# Side chains at the interface of a minibinder and an ArsR-family regulator

A cysteine followed by two prolines marks one end of the binding site on this target, an ArsR-family DNA-binding transcriptional regulator from Thermomonosporaceae. Most of the remaining site is helical and rich in leucine.

Target sequence: MTESTTEPAGGPVDAACGPDDGAAECGPAAVQLGPGAREFLKALASEQRQQMLELFAGGIELTVGTVAERLGIAQPTASQQLALLRRVGLLTSRKDGKQVHYRIDATAVERSLSELQNYLRTCCPPERR

Starting binder, 63 residues: PGSISKKIIEKLWSILEFMKKHKVPKELKEELFILIDILFKVFRSPGNEEKFKKLMEKVKKKE

Modelled complex:
Amino acid sequence: MTESTTEPAGGPVDAACGPDDGAAECGPAAVQLGPGAREFLKALASEQRQQMLELFAGGIELTVGTVAERLGIAQPTASQQLALLRRVGLLTSRKDGKQVHYRIDATAVERSLSELQNYLRTCCPPERR
Amino acid sequence: PGSISKKIIEKLWSILEFMKKHKVPKELKEELFILIDILFKVFRSPGNEEKFKKLMEKVKKKE
């Protein structure tokens, strides 16, 4: 008679996360990095885009042509990468005649960081002692 | 401009402190370091740069 076996395996058992043995997914059910925050993170994986974003330090405005010149890349390439950075909420643009000017979108950045912080709190447990 | 930049820097700092105290998957941690480094360069505030770099180094060397 084994009546005192009321404690299941102490176990941090997360049956909701059940892929391979690789710990592929992190976090319980409500845990998806929001689409904006994921794109935000992945957009910065490129060293070229990192260098491009640094050009806008201090909140300056640059045209596509100036960005291309400073990075030593073709203007169509710069245009494509700037549009990507705008799409993910790192830059914003405005038209001035025939030219498009880009600048940091600080408000969107702050919002994306807030979303990322919320994700981290649900995804990632404290360190064990 | 200055107010929002300060909020951004505070959030970057908070994320670094979080990474120090929580288990963050390795790939996500690497992505966060990249994000934090570049955003700090873009929004940097005088006087905080060395403290920020020291915390980054500590968190990186933790793993």
């Amino acid at each position: 008679m084994t009546e005192s076996t009321t404690e299941p395996a102490g176990g941090p058992v997360d049956a909701a996360c059940g892929p391979d043995d690789g710990a592929a997914e992190c976090g319980p059910a409500a845990v998806q990095l929001g689409p904006g925050a994921r794109e935000f993170l992945k957009a910065l994986a490129s060293e070229q885009r990192q260098q491009m974003l640094e050009l806008f330090a201090g909140g300056i405005e640059l045209t596509v042509g100036t960005v291309a010149e400073r990075l030593g890349i073709a203007q169509p390439t710069a245009s494509q990468q700037l549009a990507l950075l705008r799409r993910v909420g790192l830059l914003t643009s405005r038209k001035d005649g025939k030219q498009v000017h880009y600048r940091i979108d600080a408000t969107a950045v702050e919002r994306s960081l807030s979303e990322l912080q919320n994700y981290l709190r649900t995804c990632c447990p404290p360190e064990r002692r | 401009p200055g107010s929002i930049s300060k909020k951004i820097i505070e959030k970057l700092w908070s994320i670094l402190e979080f990474m120090k105290k929580h288990k963050v998957p390795k790939e996500l941690k690497e992505e966060l370091f990249i994000l934090i480094d570049i955003l700090f360069k873009v929004f940097r505030s005088p006087g905080n740069e060395e403290k920020f770099k020291k915390l980054m180094e500590k968190v990186k060397k933790k793993e």

All structures and binding outcomes here were computed, and none was measured in the lab. Each variant was compared with the working design, the best one so far.

## Helix 1, the loop and the rim

For this binder, I4L with I8V was predicted to be binding-neutral, so the starting sequence remained the working design. On helix 1, L4 kept its contacts with target A106 and E110 and added T107. The shorter V8 still met target V109 and E110 but no longer reached A106 or L113.

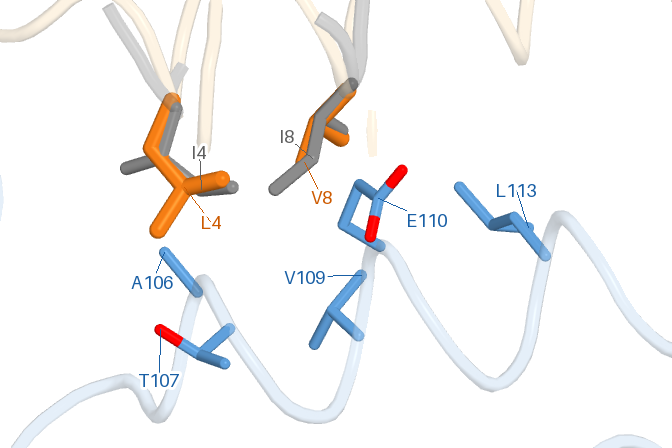
I4L and I8V beside target A106, T107, V109, E110 and L113, with old side chains gray, new ones orange and target residues blue. Only one of the repeated predictions is pictured each time, with dashes for its possible hydrogen bonds; a bond that most other predictions lack is treated as absent in the text.

Carrying H22L and V24M in its loop, the binder was expected to bind less readily, and both mutations were dropped. H22 had rested on target C124, P125 and P126, whereas leucine met only C124. M24 gave up valine's contact with C124 and merely grazed target L120. Binder F18 also lost C124, suggesting a looser fit around the cysteine.

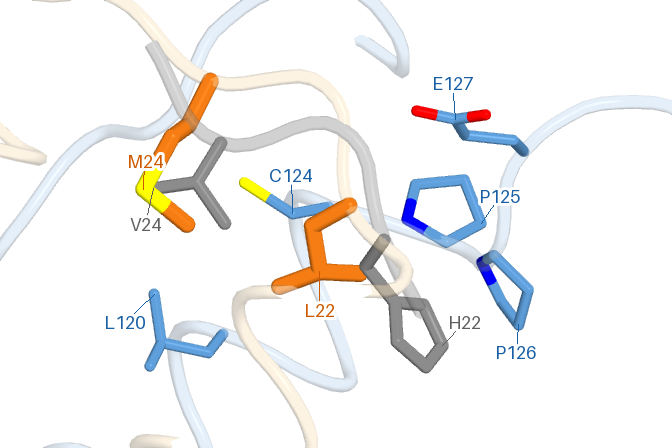
H22L and V24M with target L120 and C124 through E127.

The P25L and K41F substitutions were neutral for predicted affinity and were not kept. Loop position 25 had little target contact with either side chain. On helix 2, F41 exchanged lysine's salt bridge to target E54 for packing against E54 and A57, so that charge pair appeared replaceable.

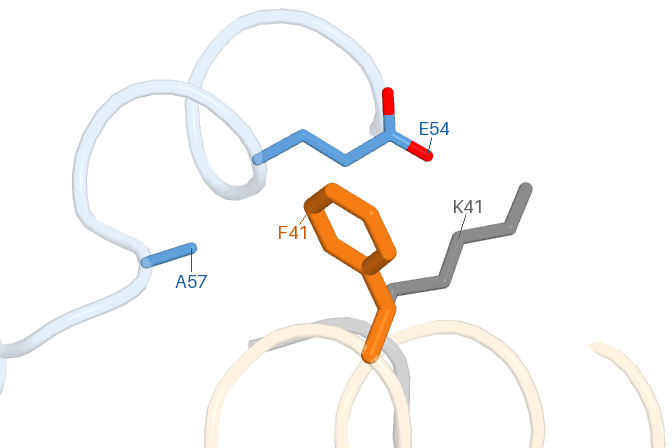
K41F next to target E54 and A57.

The affinity of the I8F and K62I variant was estimated to be lower than that of the working design. F8 retained target A106, V109 and E110 but lost L113, while I62, on helix 3, forfeited the salt bridge to target E127. Valine at position 8 had lost L113 without penalty, so the ring's bulk or the missing charge was a likelier cause. Neither mutation was retained.

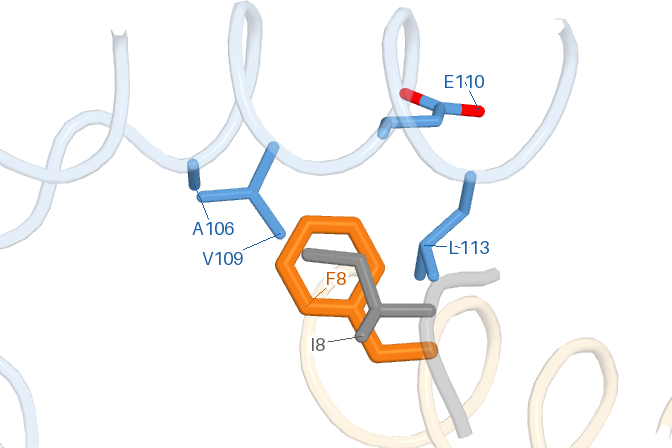
I8F among target A106, V109, E110 and L113.

## The leucine-rich surface and its polar borders

The I15M and L35I changes seemed to do nothing to modelled binding and were set aside. M15, on helix 1, added target L116 to its contacts with Q117 and L120, although binder L32 lost L116. On helix 2, I35 met target F40, L41 and L44 just as leucine had. Both mutations preserved the hydrophobic character suited to this surface.

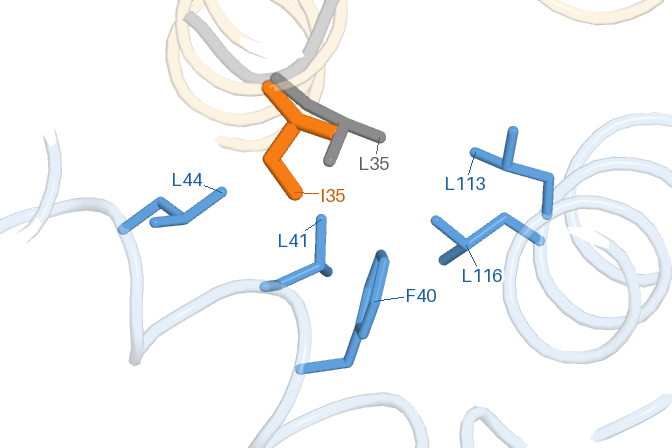
L35I with target F40, L41, L44, L113 and L116.

L28R with L39S, both on helix 2, was computed to be binding-neutral and was not adopted. L28 had only brushed the target, whereas the long arginine lay against target L33 and Y119. The small, polar S39 lost leucine's contacts with target V109 and L113. Binder L35 picked up L113, which may have compensated.

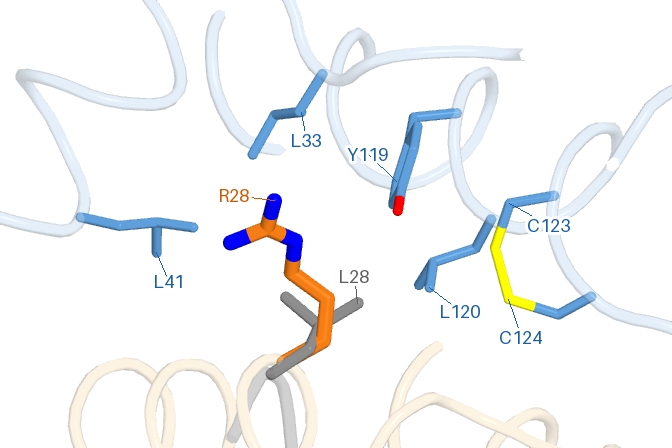
L28R with target L33, L41, Y119, L120, C123 and C124.

With K21F and K41E, the binder was predicted to bind as before, and the working design stood. Position 21, at the end of helix 1, kept its hydrogen bond to target E127, a bond between backbones that needed no particular side chain. E41 lost the salt bridge to target E54 and only skimmed A57, again suggesting that this lysine was dispensable.

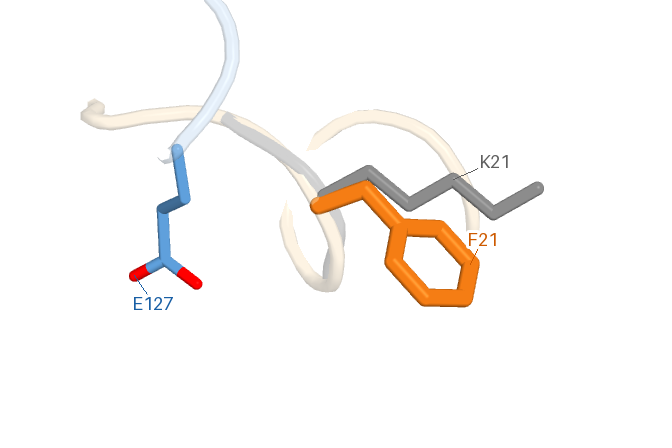
K21F beside target E127.

The K11E and L39M substitutions left expected affinity about the same and were not carried forward. On helix 1, K11 had formed a salt bridge with target E110 and hydrogen bonds with S114 and Q117. Glutamate lost these and brought like charges together, yet still lay against target E110, L113 and Q117, so packing may have mattered more than charge. M39 moved from target V109 and L113 to L90.

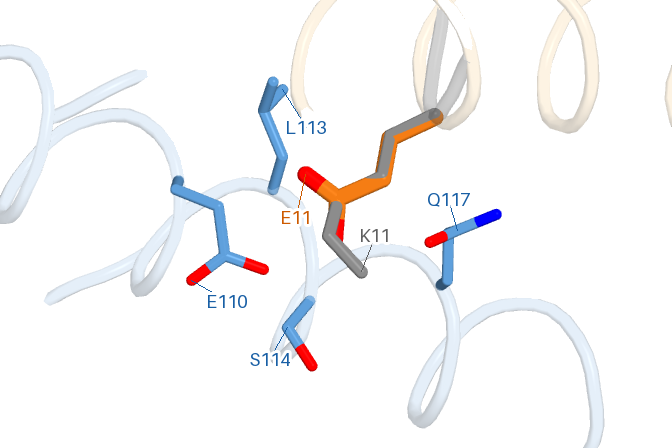
K11E with target E110, L113, S114 and Q117.

The H22N and I38V variant's affinity was estimated to be close to that of the working design, which was retained. N22 left target C124 and P125, kept P126 and formed a hydrogen bond to the E127 backbone, while binder K21 lost its own. Histidine was evidently not essential. On helix 2, the smaller V38 kept target L44, Q50 and L53 and released E54.

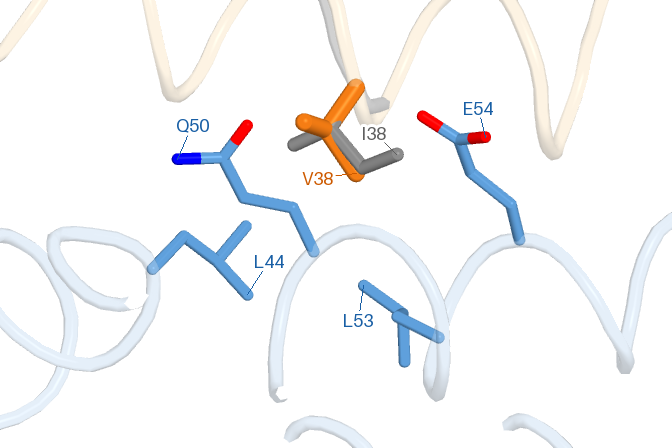
I38V against target L44, Q50, L53 and E54.

## The aromatic contacts

The I8K and F18Y changes seemed to hurt modelled binding severely and were discarded. K8 lost target V109 and L113 and formed a salt bridge with E110, while binder K11 lost that bridge and I4 lost its packing. Y18, also on helix 1, kept target L120, R121 and C124 and added a hydrogen bond to the C124 backbone. A charge at hydrophobic position 8 was the more plausible culprit, though neither mutation was tested alone.

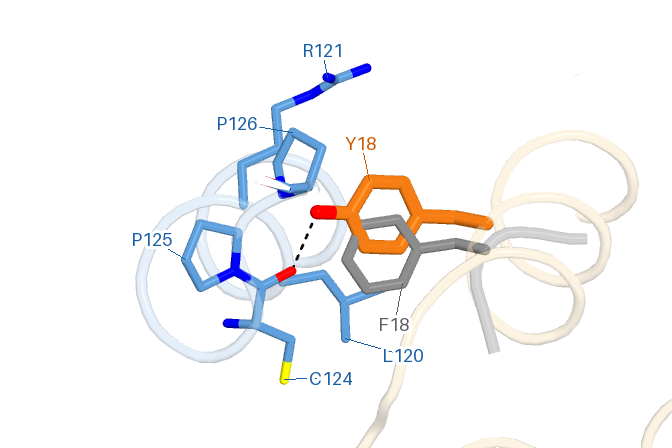
F18Y with target L120, R121, C124, P125 and P126.

For this binder, L32R with F43L was predicted to hinder binding greatly, and the pair was rejected. On helix 2, L32 had lain against target L116 and L120, and F43 against I104, A106 and V109. The variant could not be placed reliably on the target, so its contacts were unknown. A charge between leucines or the loss of the aromatic ring could each have been responsible.

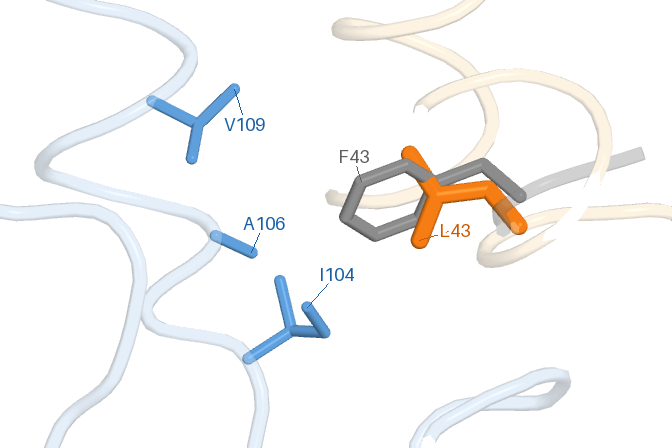
F43L with target I104, A106 and V109.

Given K11R and F43Y, the binder was expected to bind much as before, and neither mutation was kept. R11 preserved the salt bridge to target E110 and the hydrogen bond to Q117. Y43 retained only target I104, so a ring at this position apparently did not need all of phenylalanine's contacts.

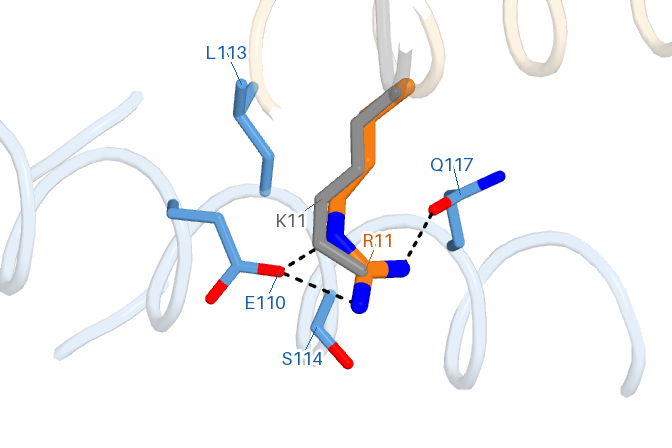
K11R with target E110, L113, S114 and Q117.

## Helix 2 and the surface around target L113

The E31Q and L39I substitutions were neutral for computed affinity, leaving the working design unchanged. Q31 barely reached target L41, where glutamate had packed, and I39 kept target V109 but lost L113. Position 39 had now tolerated serine, methionine and isoleucine.

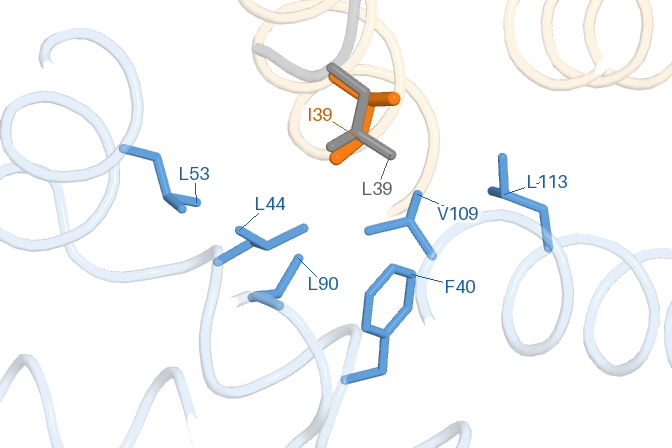
L39I among target F40, L44, L53, L90, V109 and L113.

The L35A and I38A variant's affinity was estimated to be higher, and it became the working design. A35 kept target L44 but lost F40 and L41, while A38 gave up L53 and E54 and only grazed L44 and Q50. Binder L39 shifted from target L113 toward L44, and binder L28 gained target Y119. The contacts did not readily explain the gain. Small, helix-favoring alanines may have let helix 2 settle more comfortably.

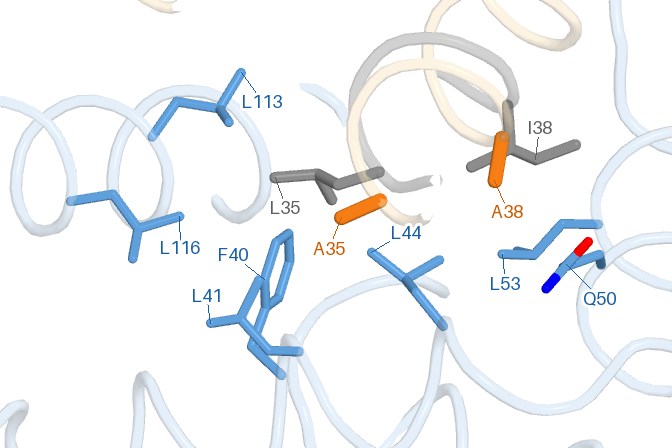
L35A and I38A with target F40, L41, L44, Q50, L53, L113 and L116.

Added to this design, the L12E and L39M changes seemed to hurt predicted binding and were dropped. On helix 1, L12 had packed against target L113, which glutamate scarcely reached. M39 kept target L44 and V109 but lost F40. Farther away, binder K21 and K23 lost their backbone hydrogen bonds to target E127 and P125. Methionine had been tolerated earlier, albeit without the alanines, so suspicion fell on the charge at position 12.

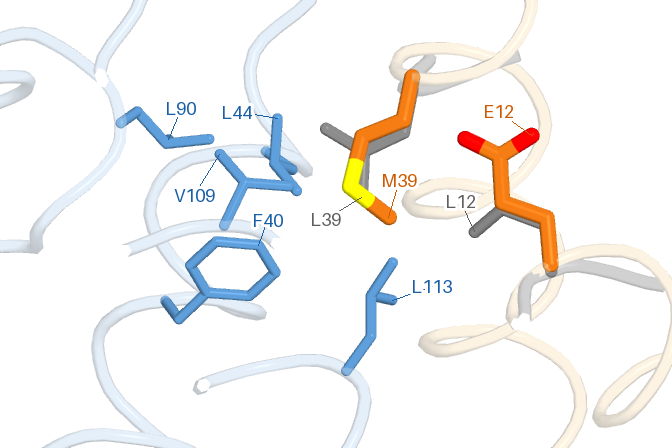
L12E and L39M with target F40, L44, L90, V109 and L113.

## Helix 1 and the edges of the site

L12N with K62Y was computed to hinder binding, and the working design was retained. N12 hardly met target L113, Y62 lost the salt bridge to target E127, and the same backbone hydrogen bonds disappeared. Both polar replacements of L12 had accompanied a predicted decline, consistent with a need for a hydrophobic side chain. So had both replacements of K62, however, and the causes could not be separated.

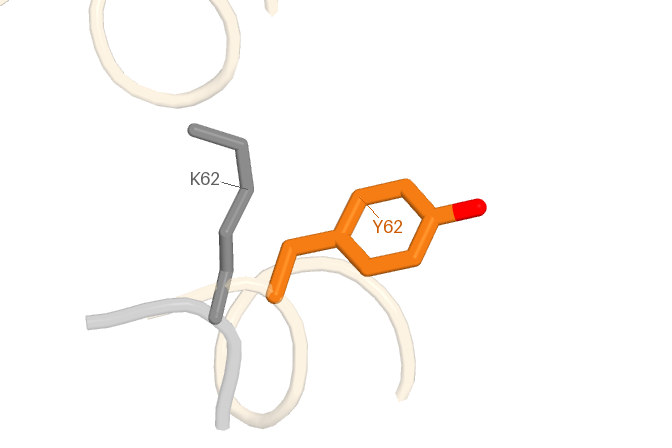
K62Y, with the old binder laid onto the new pose and no target residue close enough to be drawn.

With I4Q and K29A, the binder was predicted to bind more readily, and both mutations were kept. Q4 retained target A106 and exchanged packing on E110 for a hydrogen bond to T107, a reasonable match for a polar edge. Position 29, on helix 2, made no lasting target contact before or after, although alanine might have steadied the helix. The gain could not be assigned to either mutation alone.

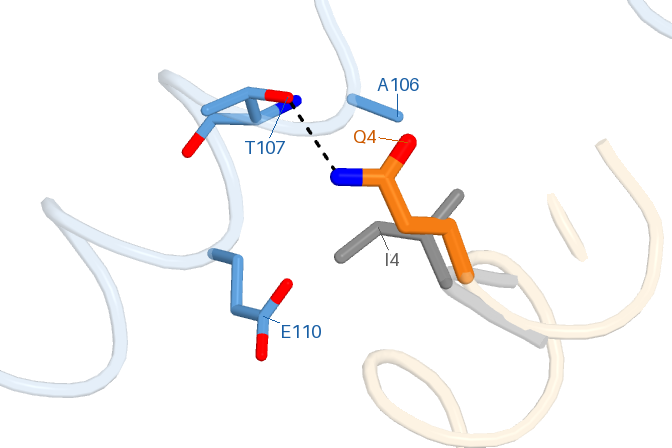
I4Q beside target A106, T107 and E110.

## What the target wants from a binder

The best design carried I4Q, K29A, L35A and I38A. It was predicted to bind better than the starting sequence, with a confidently modelled interface.

Final sequence: PGSQSKKIIEKLWSILEFMKKHKVPKELAEELFIAIDALFKVFRSPGNEEKFKKLMEKVKKKE

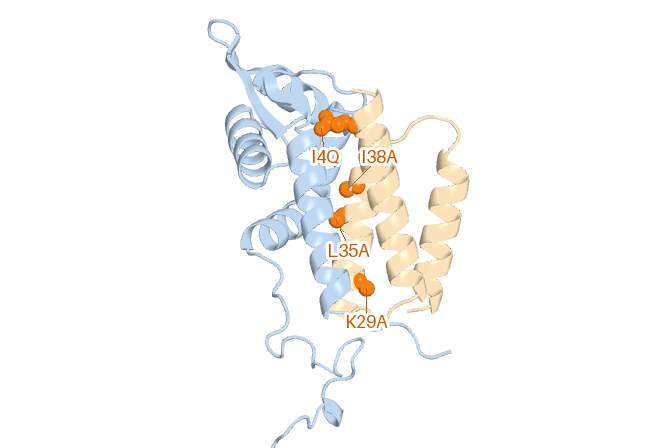
The final complex, with the target pale blue, the binder pale orange and side chains that differ from the start as orange spheres.

Because mutations came in pairs, the preferences of single positions remained inferences. The predictions favored a hydrophobic face along the target's helix from A106 to L120: a modest aliphatic side chain at binder position 8, leucines at 12 and 32, isoleucine or methionine at 15, and aromatic rings at 18 and 43. They also favored a loop fitted to target C124 through E127, with histidine or asparagine at 22, valine at 24 and backbone hydrogen bonds from 21 and 23, and with binder K62 nearby.

Alanines at binder positions 35 and 38, facing target L44, were favored together, as was glutamine at 4, near target T107, with alanine at 29. Binder positions 11, 21, 39 and 41 accepted varied chemistry. The predictions argued against charge at 8, 12 or 32, asparagine at 12, a bulky ring at 8, and replacing the loop's H22 and V24 with leucine and methionine.